# Substitutions in a nanobody designed against HypA

The target was the hydrogenase maturation factor HypA from Caldimicrobium thiodismutans.

Target sequence: MHEYSLFLSLLKTIEEYLKPYEKPKISKVILSIGIYSGVDLEYLDEVIRNFKVGTLLEEAEIIFEREPLRVQCFQCGKIGEPTIQSASCPFCGSFDTKIIGGFDFILRTLEIEDEEGSPN

Starting nanobody, numbered sequentially like the target: QVQLVESGGGLVQAGGSLRLSCAASGYTGSIDWMGWYRQAPGKERELVAGIQTDVDVIYYADSVKGRFTISRDNAKNTVYLQMNSLKPEDTAVYYCAAYLSRDDEDDYWGQGTQVTVSS

Co-folded model of the target and the binder:
């Protein structure tokens, strides 16, 4: 299952970021989900709820944030959501753009608990 | 020599807002963690909020959750504390602190900025 593999990868990533902390307790996780990432949010949420018991995420609140498609324009320098699938700049109409958002699944934020919230 | 300079403190009415800034300079390499501590008269210094600077690993003390937001601007090597819905109990000197690495034996401190919340 794609979403189960994402969950396992998320756990490994979180463990790596929390290595400096002694026995951290996670209260909140914020995940950024691109609208074209291929991630099924409802199924991912179900997978996390079913498999988080006994992991670092057991008591964590999981928040999903959708990320829209975004382009950076090299002609005018602005960043925006394209008006059509052509990925043209929404401000000046230039096709000299780069897609910079909307395709990724990203761990954005970990909120941890305890008074030793500084790294060791 | 690392220097931390706080700004943004002051006198505010209860329910008001303040934004603290802490700018870091004079270091080599990168700063791994920055945080805000506070000390009220007659009380021990407490960690209020902290942020790891390569990924947002964030801590908040229970007393400030939902009211305070820590953030960073890596381009300016600056950390911010947005303080909303301020209470008289938030009155304290607020200190910025930083660690340069994970095995850091040294921590660095600013001189502090006074926050006073009147009822």
């Amino acid at each position: 299952m794609h979403e189960y593999s994402l969950f396992l990868s998320l756990l490994k990533t979180i463990e790596e970021y929390l290595k400096p902390y002694e026995k951290p307790k996670i209260s909140k996780v914020i995940l950024s989900i691109g609208i074209y990432s291929g991630v099924d949010l409802e199924y991912l949420d179900e997978v996390i709820r079913n498999f988080k018991v006994g992991t670092l995420l057991e008591e964590a609140e999981i928040i999903f944030e959708r990320e829209p498609l975004r382009v950076q324009c090299f002609q005018c320098g602005k960043i925006g959501e394209p008006t059509i699938q052509s990925a043209s700049c929404p401000f000046c109409g230039s096709f000299d753009t780069k897609i910079i958002g909307g395709f990724d699944f990203i761990l954005r934020t970990l909120e941890i608990e305890d008074e030793e919230g500084s790294p060791n | 020599q690392v220097q931390l300079v706080e700004s943004g403190g002051g006198l505010v009415q209860a329910g008001g807002s303040l934004r603290l800034s802490c700018a870091a300079s004079g270091y080599t390499g990168s700063i791994d963690w920055m945080g805000w501590y506070r000390q009220a008269p007659g009380k021990e210094r407490e960690l209020v909020a902290g942020i790891q600077t390569d990924v947002d690993v964030i801590y908040y003390a229970d007393s400030v959750k939902g009211r305070f937001t820590i953030s960073r601007d890596n381009a300016k090597n600056t950390v911010y504390l947005q303080m909303n819905s301020l209470k008289p109990e938030d009155t304290a000197v607020y200190y910025c602190a930083a660690y340069l690495s994970r095995d850091d034996e040294d921590d660095y401190w600013g001189q502090g900025t006074q926050v006073t919340v009147s009822s």

All structures and binding outcomes described here are computed predictions, with no experimental affinity measurements behind them.

(1) Introducing V55H+Y59G+Y99F into the starting nanobody, the first incumbent, gave a decline in predicted binding. V55 and Y59 in CDR2 had rested against target Y17 and target I112, E113 and G117, respectively, while Y99 in CDR3 met target P119. The candidate could not be placed reliably. Glycine removed an entire ring from the interface, but its effect was inseparable from the others.

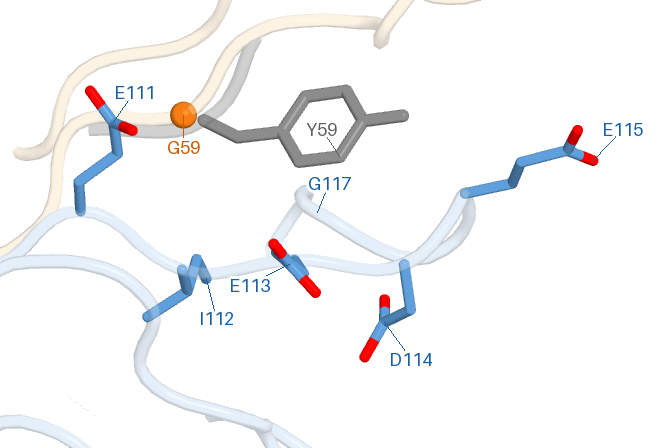
Y59G near target residues E111 to E115 and G117, overlaid on the earlier pose, with the old side chain gray, the new residue orange and the target blue. In every panel, a dashed line is a polar contact in that particular model; a bond that most other predictions lack is treated as absent in the text.

(2) The W33F+V57P+Y59D+R102A candidate was predicted to bind worse and had no dependable pose. Binder W33, in CDR1, had covered target S118 and P119, and R102 had touched target P20. Binder V57 had occupied a hydrophobic patch of target Y21, L110 and I112. Proline might have distorted the backbone there, while D59 might have been repelled by target E113.

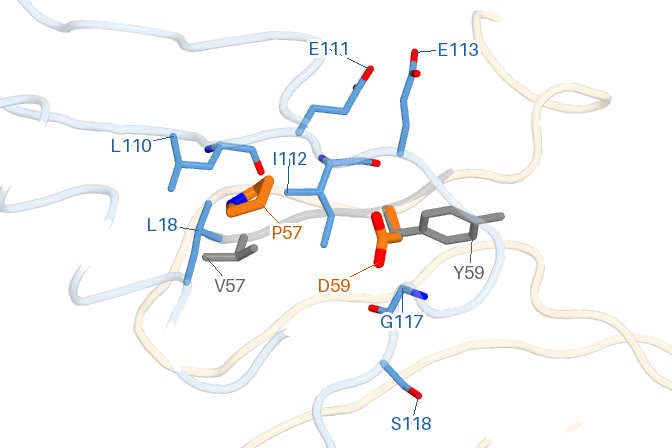
Y59D and V57P overlaid on the earlier pose, near target L18, L110, I112 and E113.

(3) According to the prediction, I58M bound worse than the incumbent. Binder I58 had lain against target T109 and formed backbone hydrogen bonds with target L110 and I112, as paired β-strands do. Methionine left the binding mode unresolved, suggesting that a flexible, unbranched side chain supported this pairing less well.

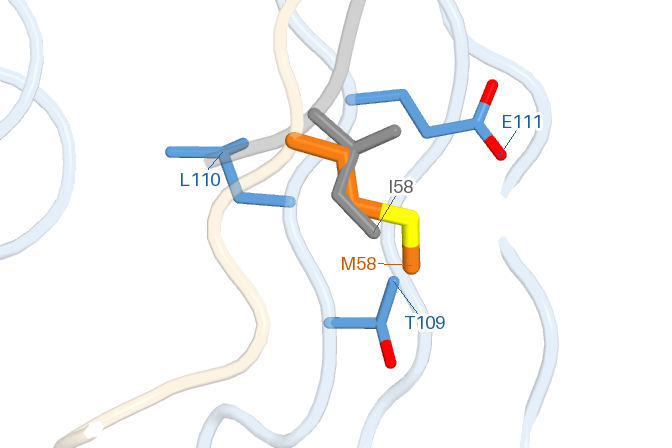
I58M beside target T109, L110 and E111.

(4) Introducing D54G improved predicted binding and produced a new incumbent. The CDR2 aspartate had made no persistent contact, and glycine only grazed target Y17. However, binder Q52 gained a hydrogen bond to the backbone of target Y17, and binder V55 gained contacts with target T109 and L110. Glycine's conformational freedom plausibly let its neighbours settle closer.

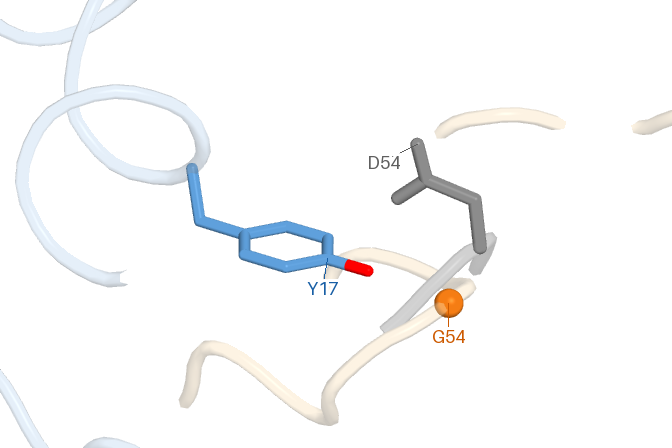
D54G beside target Y17.

(5) The Y99L+R102F candidate was expected to bind better, and both CDR3 substitutions were carried forward. L99 kept the contact with target P119. Whereas R102 had no stable partner in the incumbent, F102 lay against target P20 and P119, a plausible gain because aromatic rings stack well on proline. Contacts from binder V55 to target L110 and binder V57 to target L18 lapsed. Neither substitution was tested alone.

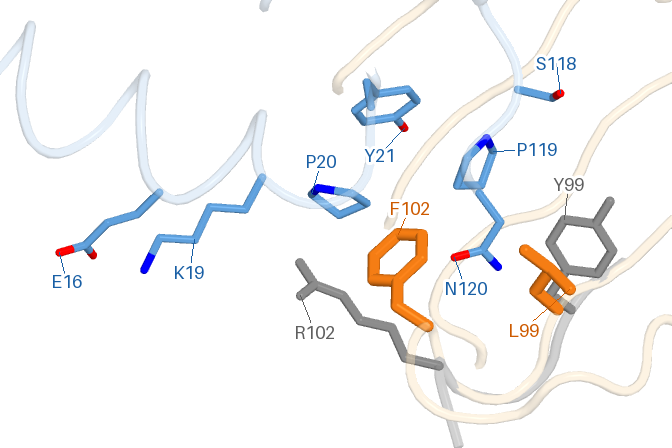
R102F and Y99L near target P20, Y21, S118, P119 and N120.

(6) In the prediction, I58L+S101L bound far worse than the incumbent. Binder L58 preserved the backbone pairing and the contact with target T109. In CDR3, L101 reached target P20 and P119, which serine had not engaged, while binder F102 lost both. Leucine may have displaced a better-suited ring, although this pair alone could not establish that.

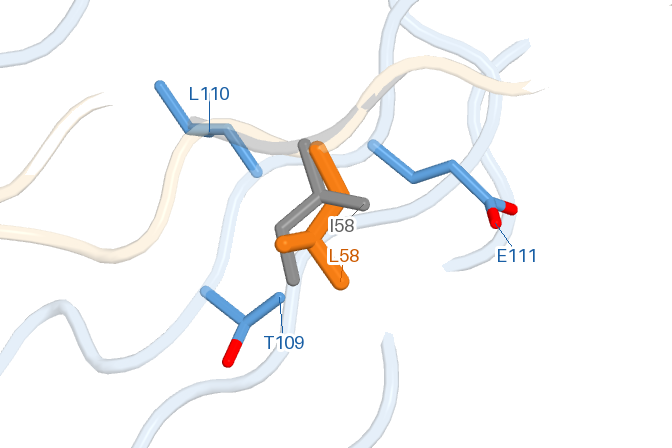
I58L beside target T109, L110 and E111.

(7) Introducing Y59L caused a large decline in predicted binding, with no trustworthy pose. In the incumbent, Y59 had contacted target I112 and G117 and hydrogen-bonded to the backbone of target D114. Leucine retained hydrophobic character but apparently could not replace the reach, flat ring or hydroxyl of tyrosine.

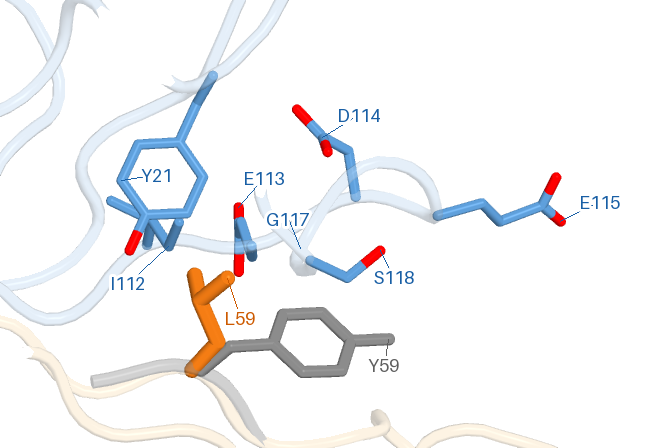
Y59L overlaid on the earlier pose, near target Y21, I112, D114 and G117.

(8) The S101L candidate was predicted to bind far worse and could not be positioned with confidence. Serine had no lasting target contact, so direct contacts did not explain the loss; an altered CDR3 conformation was one possibility. This substitution alone could therefore have accounted for the decline of candidate 6.

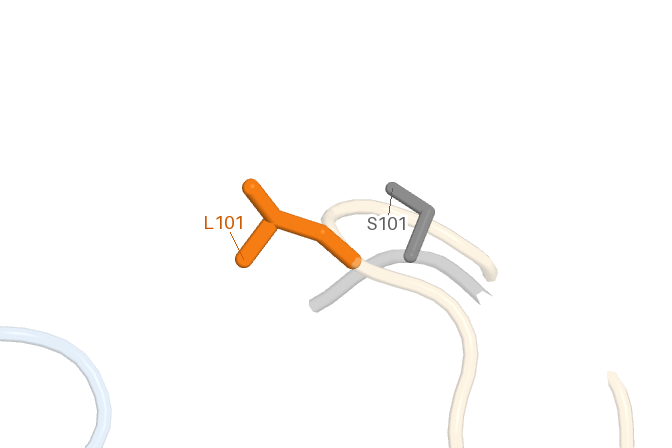
S101L overlaid on the earlier pose, with no target residue close enough to be drawn.

(9) According to the prediction, D56L+V57T+Y59F+F102L bound far worse than the incumbent, and its placement was uncertain. Binder D56 had touched target T109 and paired through its backbone with target R108 and L110. T57 introduced a hydroxyl at the hydrophobic patch, F59 lacked tyrosine's hydroxyl, and L102 removed the ring facing the target prolines. Any of these could have contributed.

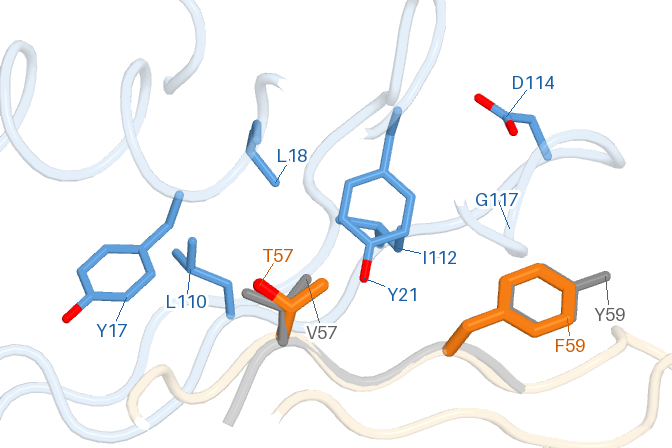
V57T and Y59F overlaid on the earlier pose, near target Y21, L110, I112 and D114.

(10) Introducing D56S+V57L+Y59Q led to a steep fall in predicted binding. All lay in the CDR2 segment running along the target strand, and no reliable arrangement emerged. Leucine might have crowded the space valine filled among target Y21, L110 and I112, but the simultaneous changes at binder positions 56 and 59 prevented attribution.

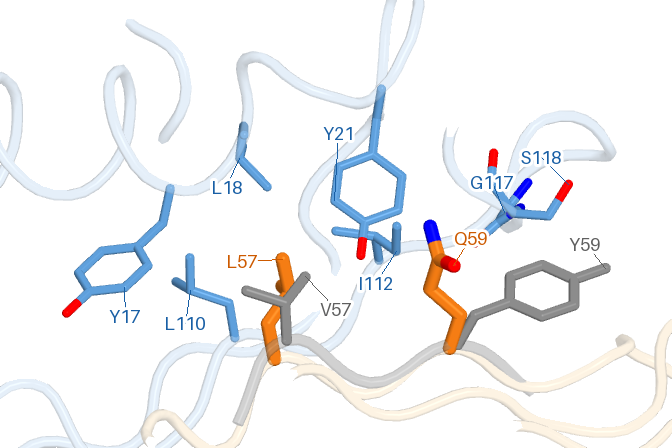
V57L and Y59Q overlaid on the earlier pose, near target L18, Y21, L110, I112 and G117.

(11) The D56E+I58L+Y59M+F102L candidate was expected to bind far worse, and its pose was undetermined. E56 preserved the charge and L58 the size of residues that had paired with the target strand. M59 and L102, however, removed the rings contacting target I112 and G117 and target P20 and P119, respectively. Hydrophobic replacements did not appear sufficient in this combination.

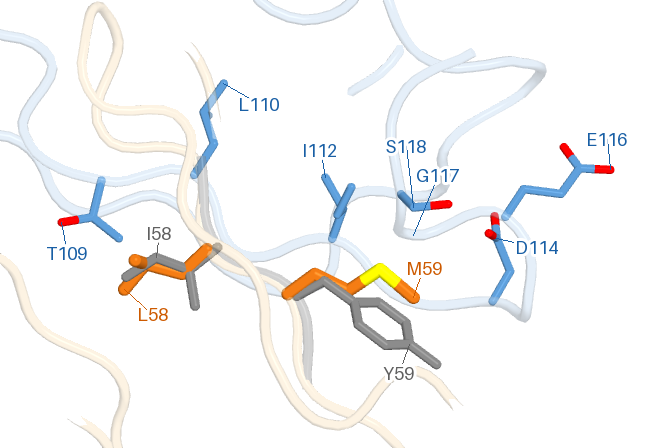
Y59M and I58L overlaid on the earlier pose, near target T109, L110, I112, D114 and G117.

(12) As modelled, I58M+L99Y bound far worse than the incumbent and lacked a credible pose. Y99 restored a residue that had originally contacted target P119, as leucine also did. Methionine, opposite target T109, was the likelier cause, having already been unfavorable alone in candidate 3.

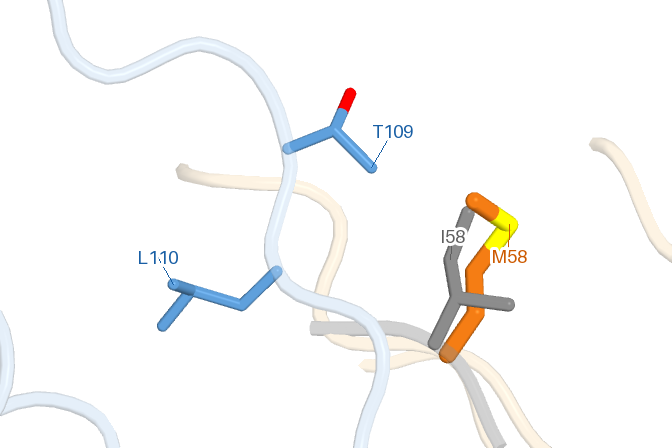
I58M beside target T109 and L110.

(13) Introducing Q52F produced a large decline in predicted binding, and the candidate could not be placed securely. The CDR2 glutamine had hydrogen-bonded to target Y21 and the backbone of target Y17. Phenylalanine could form neither bond, and its rigid ring may have been too bulky beside these helix-end tyrosines.

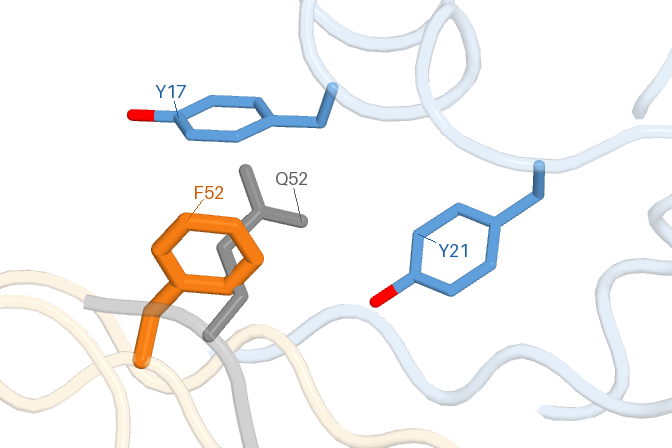
Q52F beside target Y17 and Y21.

(14) The V55P+I58L+L99K candidate was predicted to bind better and became the incumbent. P55 kept valine's contacts with target Y17 and L107 and exchanged target T109 for R108. L58 maintained the strand pairing, and K99 still met target P119. Binder V57 regained target L18, while binder D56 lost its contact with target T109. Proline may have stabilized the turn following G54, but its contribution was not isolated.

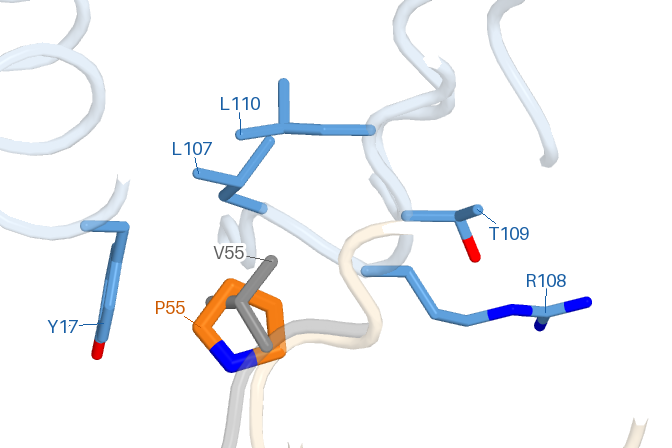
V55P beside target Y17 and L107 to L110.

(15) According to the prediction, Q52M+P55L+L58R+Y59Q bound worse than the incumbent. M52 touched target Y21 without glutamine's hydrogen bonds, and R58 kept the backbone pairing but lost target T109. L55 added target L110, and Q59 contacted target Y21 and I112 and hydrogen-bonded to the backbone of target G117. Elsewhere, binder D56 lost its backbone bond to target R108, and binder D62 approached the like-charged target E113. These costs apparently outweighed the gains, including a hydrogen bond from binder Y37 to target S118.

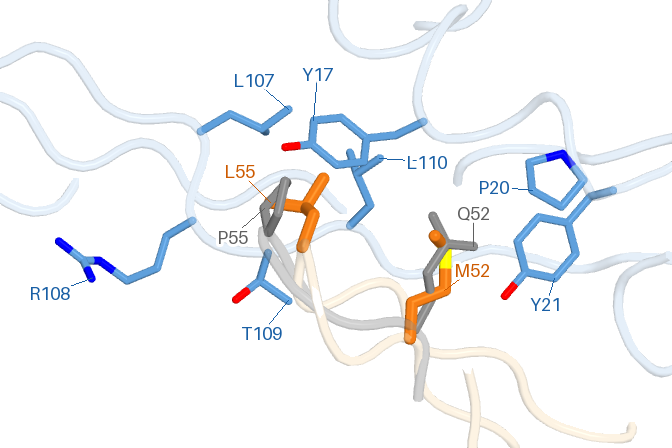
P55L and Q52M near target Y17, Y21 and L107 to L110.

(16) Introducing T53R+P55V+L58I+F102R left predicted binding about the same, so the incumbent stood. Binder position 53 stayed out of steady contact, V55 exchanged target R108 for T109 and L110, and I58 behaved like leucine. R102 only brushed target P20, and binder Q52, V57 and Y59 each lost an interaction. The contacts did not explain why these losses cost so little.

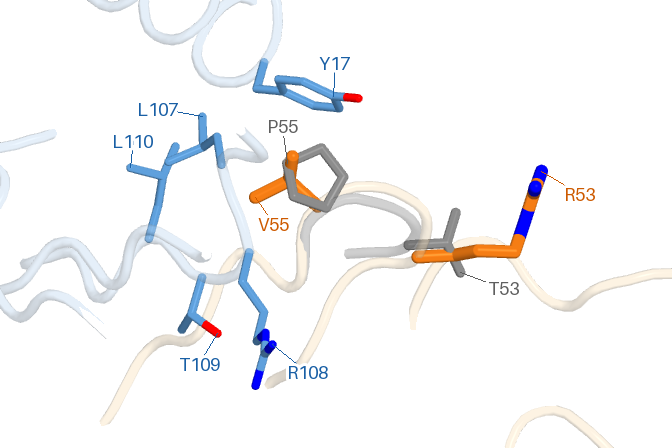
P55V and T53R near target Y17 and L107 to L110.

(17) The W33F+D56Y+F102V candidate was expected to bind far worse, and it adopted a different pose. Binder position 33 left target S118 and P119 for E16. Y56 lost the backbone bonds to target R108 and L110, only skimming target L6 and F105, and V102 had no consistent partner. Altering the strand pairing and the contacts around target P119 together may have destabilized the original arrangement.

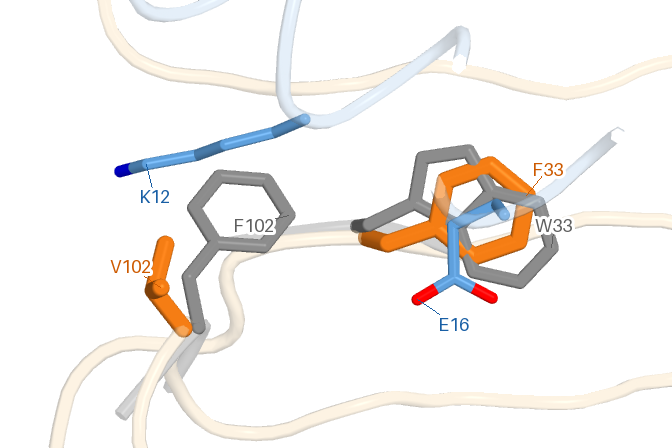
W33F and F102V near target K12 and E16, with the old binder overlaid on the new pose.

(18) In the prediction, S30G+D32N+Q52L+F102Y bound better than the incumbent, which it replaced. The CDR1 positions 30 and 32 made no steady contact before or after. L52 gave up glutamine's hydrogen bonds but lay against both target Y21 and P119, suggesting that a compact hydrophobic group fitted where phenylalanine had not. Y102 left the target prolines and only grazed target N120, and binder Y59 lost target I112. The contacts thus explained the gain only partly, and no single substitution could be credited.

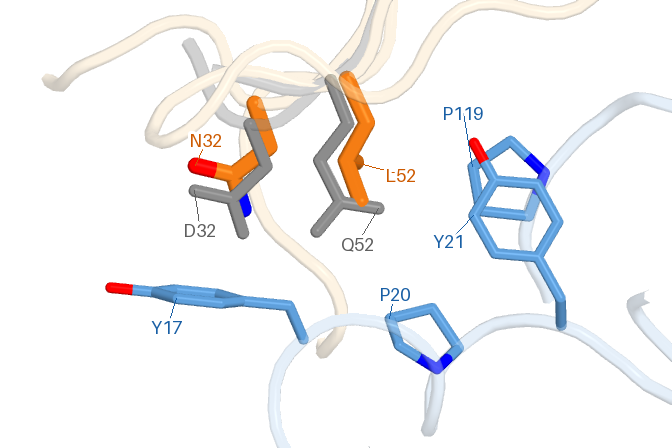
Q52L and D32N near target Y17, P20, Y21 and P119.

Candidate 18 was the best overall, differing from the start by S30G+D32N+Q52L+D54G+V55P+I58L+Y99K+R102Y. It was predicted to bind far better than the starting nanobody, with moderate confidence in the modelled interface.

Final sequence: QVQLVESGGGLVQAGGSLRLSCAASGYTGGINWMGWYRQAPGKERELVAGILTGPDVLYYADSVKGRFTISRDNAKNTVYLQMNSLKPEDTAVYYCAAKLSYDDEDDYWGQGTQVTVSS

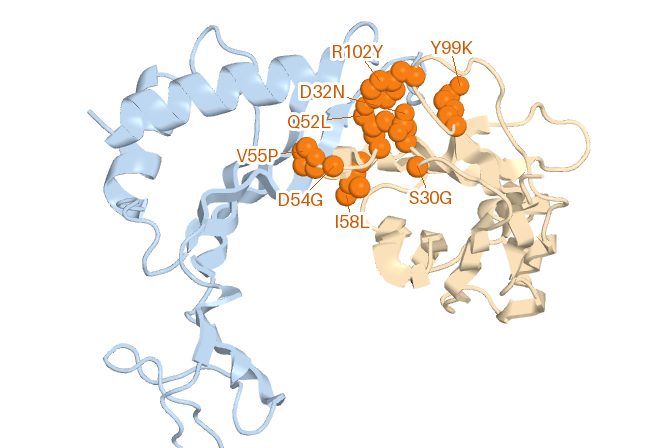
The final complex, with the target pale blue, the binder pale orange and side chains that differ from the start shown as orange spheres.

Taken together, the predictions favored a binder whose CDR2 paired with the target strand, through backbone bonds from D56 and L58 to target R108, L110 and I112. They favored valine at binder position 57, against target L18, Y21, L110 and I112, and leucine or isoleucine at 58, against target T109. Glycine at 54 was the only substitution shown to help alone, and proline or valine suited 55, beside target Y17 and L107. Binder position 52 accepted hydrogen-bonding glutamine or compact, hydrophobic leucine. Tyrosine was preferred at 59: every candidate replacing it fared worse, although only leucine was tested alone.

Around this core, the favored designs retained binder W33 and framework L47 against the target's G117 to P119 tail, Y60 against target E111, and a salt bridge from K65 to target E113, though the framework residues were never varied. Binder position 99 met target P119 with tyrosine, leucine or lysine, and a ring on the target prolines was dispensable at 102. The predictions argued most directly against phenylalanine at 52, methionine at 58 and leucine at 59 or 101. Replacing W33, D56 or V57 also appeared risky, on the weaker evidence of combined substitutions.